Side-chain replacements in a nanobody against VirB11

The starting design is a 122-residue nanobody, modelled against a mostly helical patch of the type IV secretion system protein VirB11.

Target sequence: MSQLHSQARLIRKLQEALGHTICAALDDPAVVEIICNPDGRLFIERLGHGVAPAGTMSALSAEIIIGSVAHALRSEADRDQPIISGELPIGGHRFEGLLPPVVVAPAFTVRRRASLLIAAEK

Starting nanobody: QVQLVESGGGSVQPGESLRLSCQASGRVSDIDFMAWYRQAPGKQRELVARISFFDIRIYGDSAWGRFTISRDNTRNTVYLQMTSLNVEDTAVYYCNGILPITLDEDDEEGYWGRGTQVTVSS

Co-folded model of the target and the binder:
């Protein structure tokens, strides 16, 4: 009971940090990849349309997002693991995150996981 | 409204250790980051350590390798374990809580405690 509450709270916090634009993009079958650069600029790559700007994200928001992946991996030494590779806790999308000092500010990429049906339609 | 109360400050000799505590009360679910800052007389306030909702820890240059930030969510308390203290660590140490990441990222926003004095002298 309390474990399920805790997981739901963690997912809600992640969704808040991602924001509406990224959450919508993760549900869009045309989306291939979402990129957050260290300067906070967001980009979305869509099939057939290439990469386009998608707004900005704060360094704190990016830190929360990377933290959610590190938490799901149950990492103990977060300050000693500036490169986080895994899956976003929602949707199972491939995730790569970078933290200082490897980068000057948090940065990440999310590769949208295609469903088997969506992947077959290519 | 959030209230933050620091404790654990005091006078110690160089090389000794000290643990600071910051207990949060009020609407504590609104805080995504907890931090320790310090300010010596005539100096600018500097970040000592920050811990995020997902336990990502970031340290200021002066604290790296000597100080550890940790959190007890059941008590809404954040700790700063300071080891190998030297006279340059003499300062007032402030607890800071940063509201949900949808707010402006100016590091001066959020809630602040009244501070606790740490004095390191031989």
């Amino acid at each position: 009971m309390s474990q399920l509450h805790s997981q739901a709270r963690l997912i809600r916090k992640l969704q808040e940090a991602l924001g509406h634009t990224i959450c919508a993009a993760l549900d869009d079958p045309a989306v291939v990849e979402i990129i957050c650069n260290p300067d906070g600029r967001l980009f979305i790559e869509r099939l057939g349309h290439g990469v386009a700007p998608a707004g900005t994200m704060s360094a704190l928001s990016a830190e929360i997002i990377i933290g959610s992946v590190a938490h799901a991996l149950r990492s103990e030494a977060d300050r000693d693991q500036p490169i986080i590779s895994g899956e976003l806790p929602i949707g199972g999308h491939r995730f790569e995150g970078l933290l200082p000092p490897v980068v000057v500010a948090p940065a990440f990429t999310v590769r949208r996981r295609a469903s088997l049906l969506i992947a077959a339609e290519k | 409204q959030v209230q933050l109360v620091e404790s654990g400050g005091g006078s110690v000799q160089p090389g000794e250790s000290l643990r600071l505590s910051c207990q949060a009360s009020g609407r504590v679910s609104d805080i995504d980051f907890m931090a320790w800052y310090r300010q010596a007389p005539g100096k600018q306030r500097e970040l000592v350590a920050r811990i995020s909702f997902f336990d990502i820890r970031i340290y200021g240059d002066s604290a790296w390798g000597r100080f550890t930030i940790s959190r007890d969510n059941t008590r809404n308390t954040v700790y700063l374990q300071m080891t190998s203290l030297n006279v340059e660590d003499t300062a007032v140490y402030y607890c800071n809580g940063i509201l949900p990441i949808t707010l402006d990222e100016d590091d001066e926003e959020g809630y602040w405690g009244r501070g606790t004095q740490v004095t390191v002298s031989s």

Numbering runs sequentially along each chain, without an antibody scheme. The nanobody's Phe33 and Phe54 lie against the target's Leu60–His71 stretch, while its Asp32 and Arg50 form salt bridges with target Lys13 and Glu63, respectively. Every structure and outcome here is computed, and none is measured.

1. With arginine in place of Ser29 and tyrosine in place of Phe33, both in CDR1, does the nanobody bind more tightly or more loosely than at the start? Prediction: more loosely. Ser29 only grazes target Lys13, while Phe33 rests on target Leu60, Glu63 and Ile64. The variant has no reliable pose, so charge repulsion at Lys13 and a poorly accommodated hydroxyl are only possibilities.

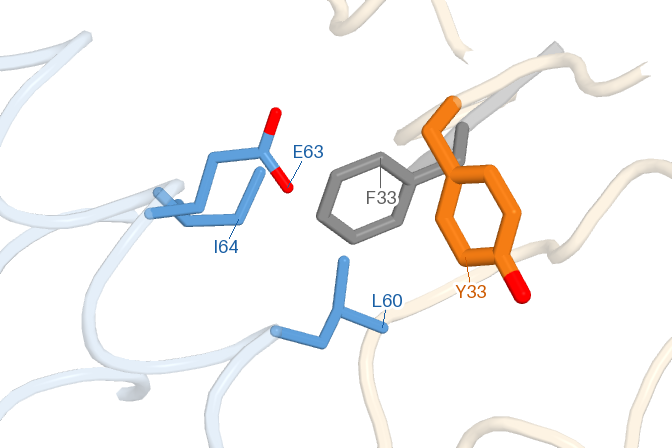
Tyrosine in place of Phe33 by target Leu60, Glu63 and Ile64, with the old side chain gray, the new one orange and target residues blue. Each close-up shows one of several predicted models, with close polar atoms joined by dashes; a bond that most other predictions lack is treated as absent in the text.

2. Do threonine in place of Ile58 and lysine in place of Tyr59, both in CDR2, gain binding? Prediction: no, they lose it. Ile58 leans on target Glu63, and Tyr59 brushes target Arg79. The new pose is uncertain, though lysine may be unwelcome beside that arginine.

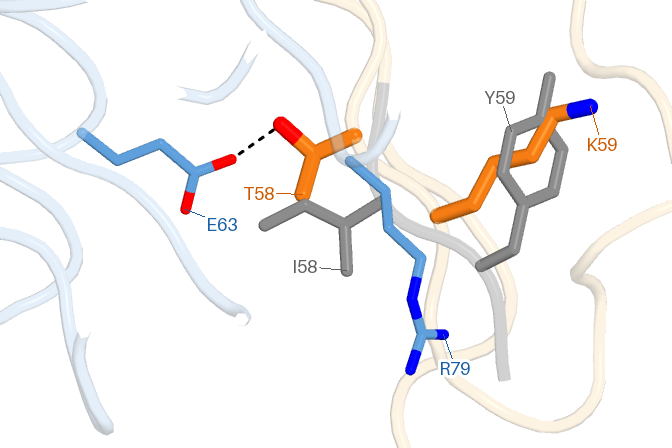
Threonine in place of Ile58 and lysine in place of Tyr59, near target Glu63 and Arg79.

3. Do threonine in place of Ser29 and arginine in place of Tyr59 reduce affinity? Prediction: yes, it seems to fall. Both original residues barely reach the target, and no dependable pose emerges. A positive charge near target Arg79 is again a suspect, but is not tested alone.

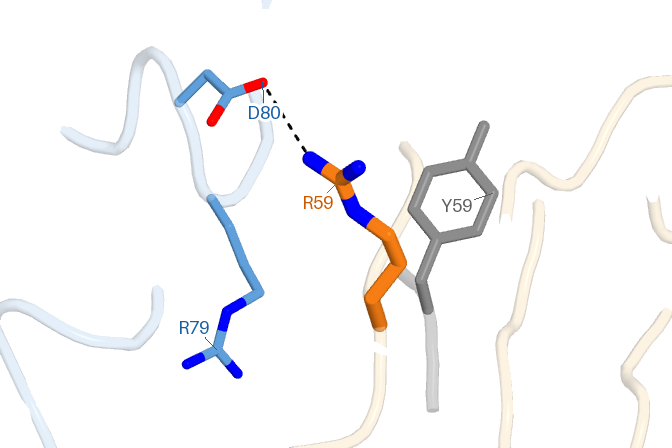
Arginine in place of Tyr59, near target Arg79 and Asp80.

4. Might methionine in place of Phe33 and asparagine in place of Ile56 make a weaker binder? Prediction: yes, weaker. Ile56, in CDR2, lies against target Glu63, Gly67 and Leu99. The variant cannot be placed with confidence, and losing either the ring or this nonpolar packing could be responsible.

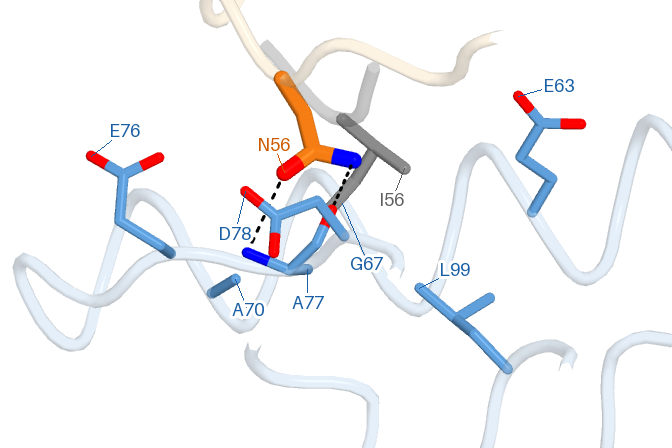
Asparagine in place of Ile56, among target residues including Glu63, Gly67 and Leu99.

5. With lysine in place of Ile58, is binding stronger or weaker? Prediction: weaker. Lysine could in principle pair with target Glu63, but no trustworthy pose supports that. A long, charged chain apparently serves less well here than a compact, branched one.

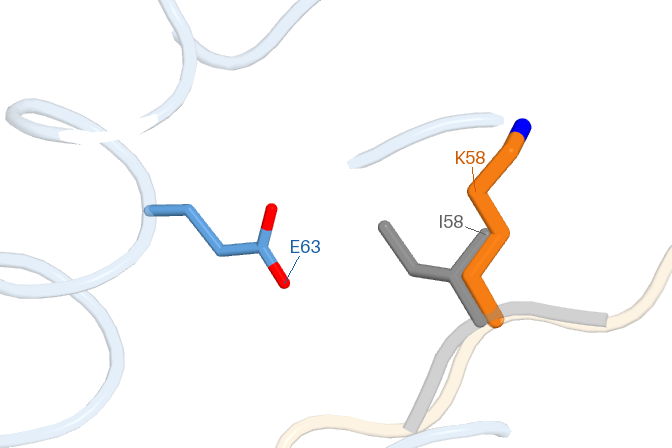
Lysine in place of Ile58 by target Glu63, with the variant laid onto the earlier pose.

6. Against the running best, still the starting design, do tyrosine in place of Phe54 and threonine in place of Glu105 tighten or loosen binding? Prediction: they loosen it. Phe54, in CDR2, nestles among target Leu10, Ile64, Gly67, Ser68 and His71, while Glu105, in CDR3, has no steady contact. The pose becomes uncertain, perhaps because a hydroxyl crowds the ring's site.

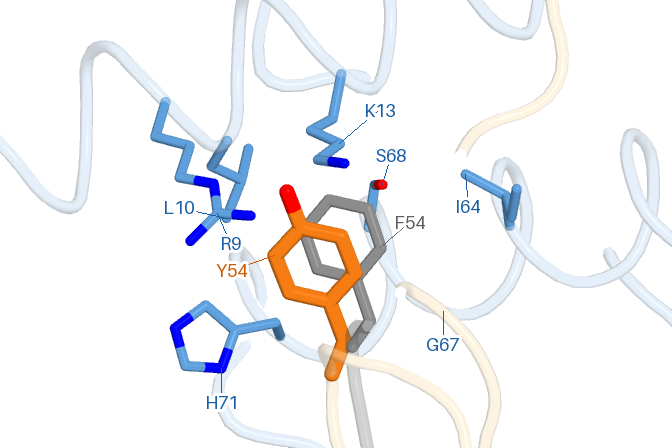
Tyrosine in place of Phe54, among target residues including Leu10, Ile64 and His71.

7. Does histidine in place of Phe33 count as a gain in binding? Prediction: no, as a loss. No reliable pose remains. Since this replacement comes alone, it suggests that a smaller, more polar ring is a poor cover for target Leu60 and Ile64.

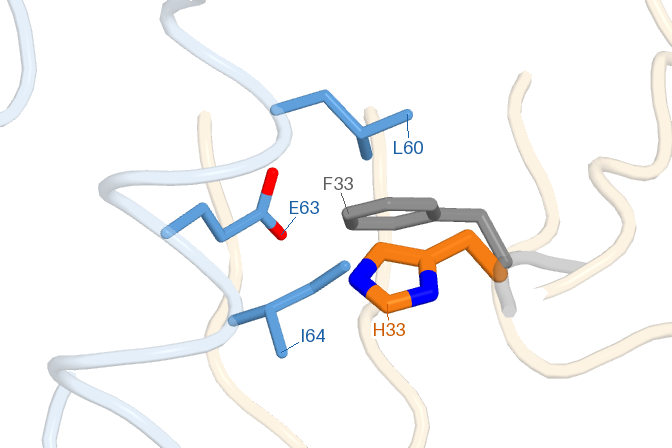
Histidine in place of Phe33, by target Leu60, Glu63 and Ile64.

8. Does isoleucine in place of Pro100, in CDR3, lower affinity? Prediction: no, it seems to rise. Proline has no lasting contact, whereas isoleucine meets target Leu60, plausibly burying more nonpolar surface. The pose shifts: the binder's Asp30 backbone hydrogen-bonds to target Lys13, its framework Trp64 reaches Arg79, and its Ile56 trades Leu99 for Ala77. Binder Ile101 leaves target Leu60 and Ser61. This variant becomes the running best.

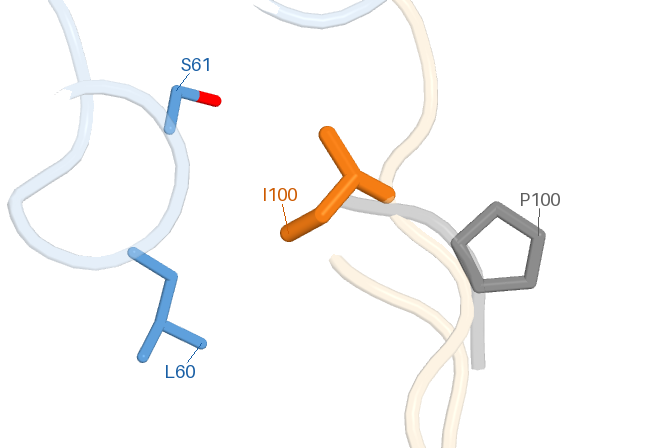
Isoleucine in place of Pro100, by target Leu60 and Ser61.

9. Would methionine in place of Phe33 and aspartate in place of Arg57, in CDR2, weaken binding? Prediction: yes, greatly. The pose is unresolved. Flexible methionine may cover target Leu60 and Ile64 less well than a ring, and aspartate may repel target Asp78, which Arg57 skims.

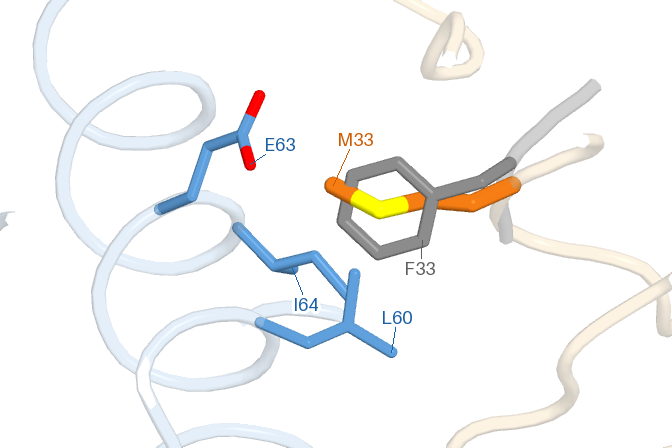
Methionine in place of Phe33, by target Leu60, Glu63 and Ile64.

10. Stronger or weaker: which describes binding with threonine in place of Ile58 and glycine in place of Asp104, in CDR3? Prediction: stronger. Position 58 now only grazes target Glu63 with either side chain, and position 104 has no steady contact before or after, so contacts do not explain the gain. Threonine also appears in step 2, but with another partner and background. Both replacements join the running best.

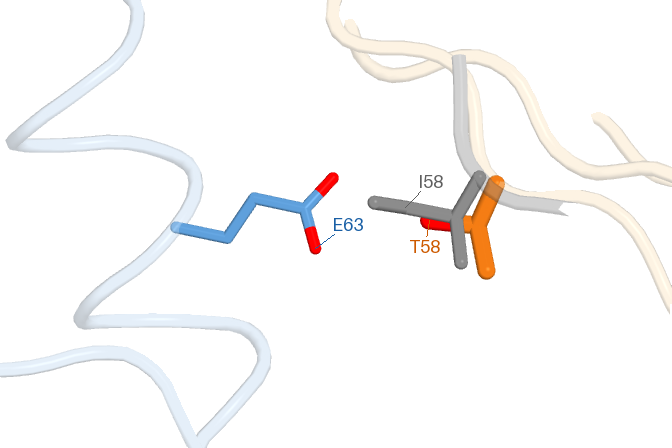
Threonine in place of Ile58, by target Glu63.

11. Is binding tighter or looser with alanine in place of Ser52 and glutamate in place of Phe53, both in CDR2? Prediction: far looser. Ser52 lightly touches target Glu63 and Ile64, while Phe53 lies on target Arg9, Leu10 and Lys13. No credible pose results, and the positive neighbours may not repay the loss of nonpolar packing.

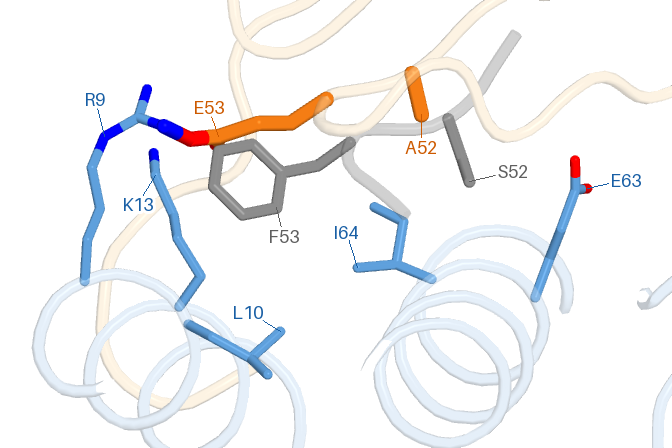
Alanine in place of Ser52 and glutamate in place of Phe53, near target Arg9, Leu10, Lys13, Glu63 and Ile64.

12. Do glycine in place of Phe33 and valine in place of Ile56 improve binding? Prediction: no, they lose a great deal. The variant has no settled pose. Glycine removes the ring over target Leu60 and Ile64, probably the larger disruption, though valine also shortens the reach toward target Glu63, Gly67 and Ala77.

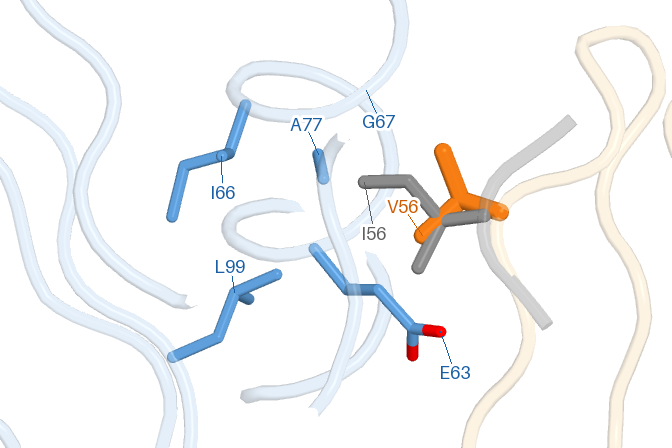
Valine in place of Ile56, among target residues including Glu63, Gly67 and Ala77.

13. Do tyrosine in place of Ser29 and tyrosine in place of Phe54 reduce affinity? Prediction: yes, it seems to fall sharply. The pose is again unreliable. As in step 6, a hydroxyl may disturb the ring's fit against the target helix, but added bulk near target Arg9 and Lys13 could also matter.

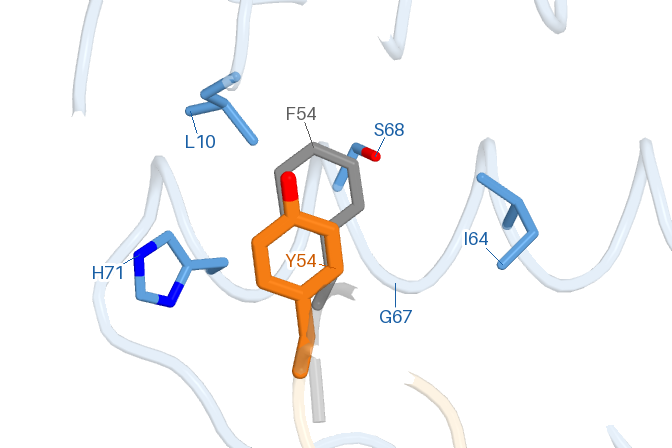
Tyrosine in place of Phe54, by target Leu10, Ile64, Gly67, Ser68 and His71.

14. Might leucine in place of Phe54 make a weaker binder? Prediction: yes, much weaker. Leucine keeps target Gly67, Ser68 and His71 but misses Leu10 and Ile64. In the shifted pose, binder Phe53 picks up target Ile64, while binder Ile56 and Ile98 lose Ala77 and Leu60, respectively. Nonpolar character alone seems insufficient without the ring's size and shape.

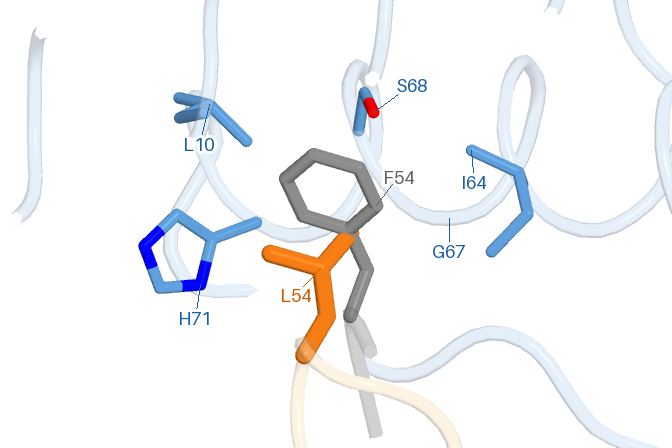
Leucine in place of Phe54, by target Leu10, Ile64, Gly67, Ser68 and His71.

15. With leucine in place of Ile56 and leucine in place of Ile98, in CDR3, is binding stronger or weaker? Prediction: weaker. Leu56 keeps target Gly67 but loses Glu63 and Ala77, and Leu98 retreats to the edge of target Leu60. The pose moves, pulling binder Phe33 off Leu60 and Glu63 and breaking the Asp30 hydrogen bond. A new salt bridge to target Arg9 and hydrogen bonds to its Glu63 and Arg79 apparently do not compensate.

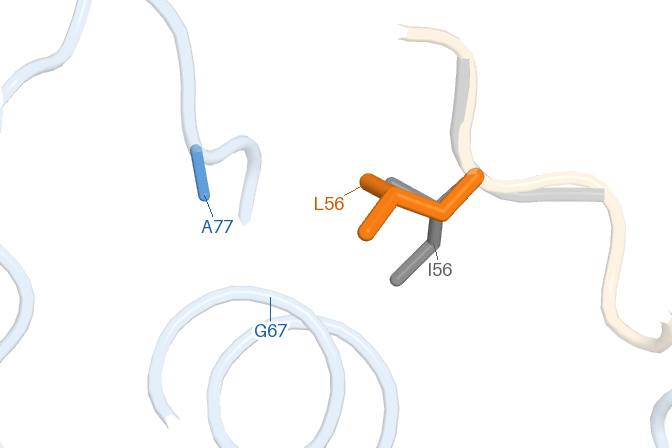
Leucine in place of Ile56 by target Gly67 and Ala77, with the old binder laid onto the new pose.

16. Relative to the running best, do glutamine in place of Phe54 and isoleucine in place of Leu103 tighten or loosen binding? Prediction: they loosen it greatly. No firm pose emerges. Polar glutamine is probably a poor match for target Leu10 and Ile64, although altering Leu103, a CDR3 contact with target Leu60, may contribute.

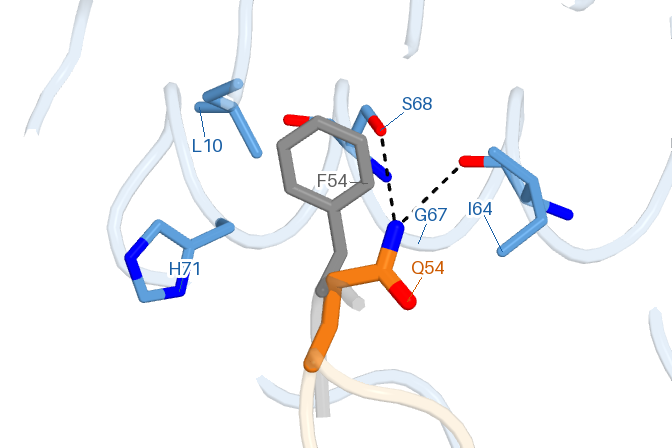
Glutamine in place of Phe54, by target Leu10, Ile64, Gly67, Ser68 and His71.

17. Do methionine in place of Phe53 and threonine in place of Glu105 gain binding? Prediction: yes, they do. Methionine keeps target Lys13 and exchanges Arg9 and Leu10 for Ile64, while position 105 still has no steady contact. As the pose shifts, binder Asp32 meets target Ile64, Arg50 meets Leu60, and Ile56 trades Gly67 for Leu99; the Asp30 hydrogen bond goes. A flexible nonpolar chain may seat better here, though neither replacement is tested alone. Both enter the running best.

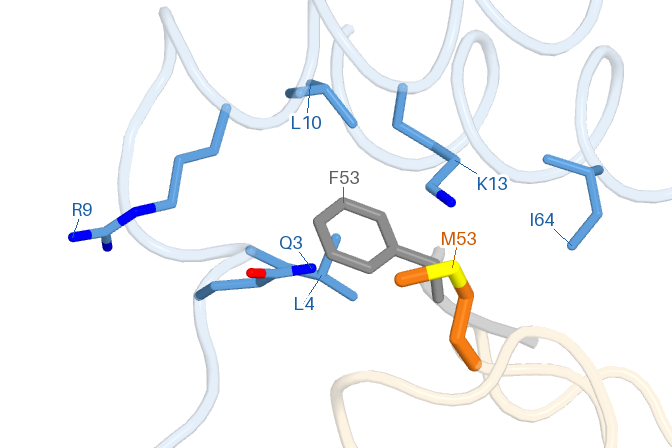
Methionine in place of Phe53, among target residues including Arg9, Leu10, Lys13 and Ile64.

18. Do glutamine in place of Arg27, in CDR1, and phenylalanine in place of Ile100 lower affinity? Prediction: yes, it seems to drop steeply. Position 27 has no steady contact either way. Ile100 by now fits among target Ala17, Leu60, Ser61 and Ile64, whereas phenylalanine keeps only Leu60. The pose shifts, and binder Ile101 and Leu103 lose target Glu16 and Leu60, respectively. The ring is probably too bulky, even though binder Asp32 escapes the like charge of target Glu16.

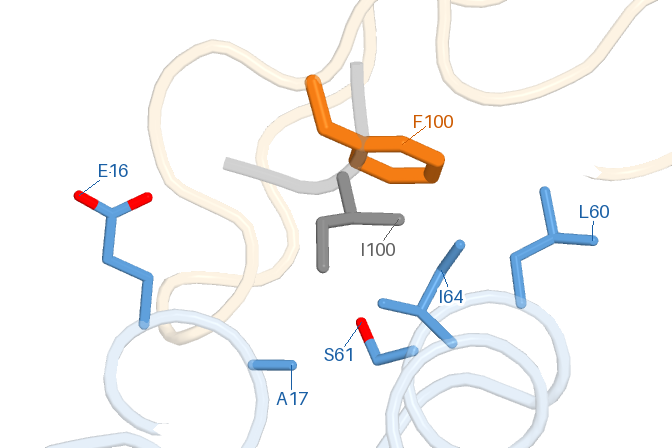
Phenylalanine in place of Ile100, by target Glu16, Ala17, Leu60, Ser61 and Ile64.

The best design overall comes from step 17 and carries Met53, Thr58, Ile100, Gly104 and Thr105. It is predicted to bind far better than the start, with a confidently modelled interface.

Final nanobody: QVQLVESGGGSVQPGESLRLSCQASGRVSDIDFMAWYRQAPGKQRELVARISMFDIRTYGDSAWGRFTISRDNTRNTVYLQMTSLNVEDTAVYYCNGILIITLGTDDEEGYWGRGTQVTVSS

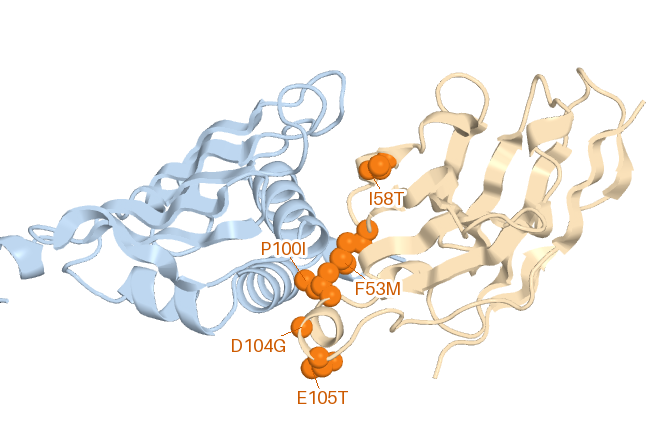
The final complex, with the target pale blue, the binder pale orange and side chains that differ from the start as orange spheres.

The predictions favor close nonpolar packing around target Leu60 and Ile64. On the binder, they favor phenylalanine at 33 and 54, isoleucine at 56 and 100, and methionine at 53, the last supported only alongside Thr105. Binder Arg50 and Leu103 add cover for target Leu60, Trp64 rests on target Arg79, and Asp32 pairs with target Lys13 despite lying near Glu16.

The clearest replacements to avoid are histidine at 33, leucine at 54 and lysine at 58, each predicted to weaken binding on its own. Paired replacements also argue against other changes at 33, 54 and 56, glutamate at 53, a positive charge at 59 and a bulky ring at 100. In these models, shape and nonpolar fit appear to matter more than added charges or hydrogen bonds.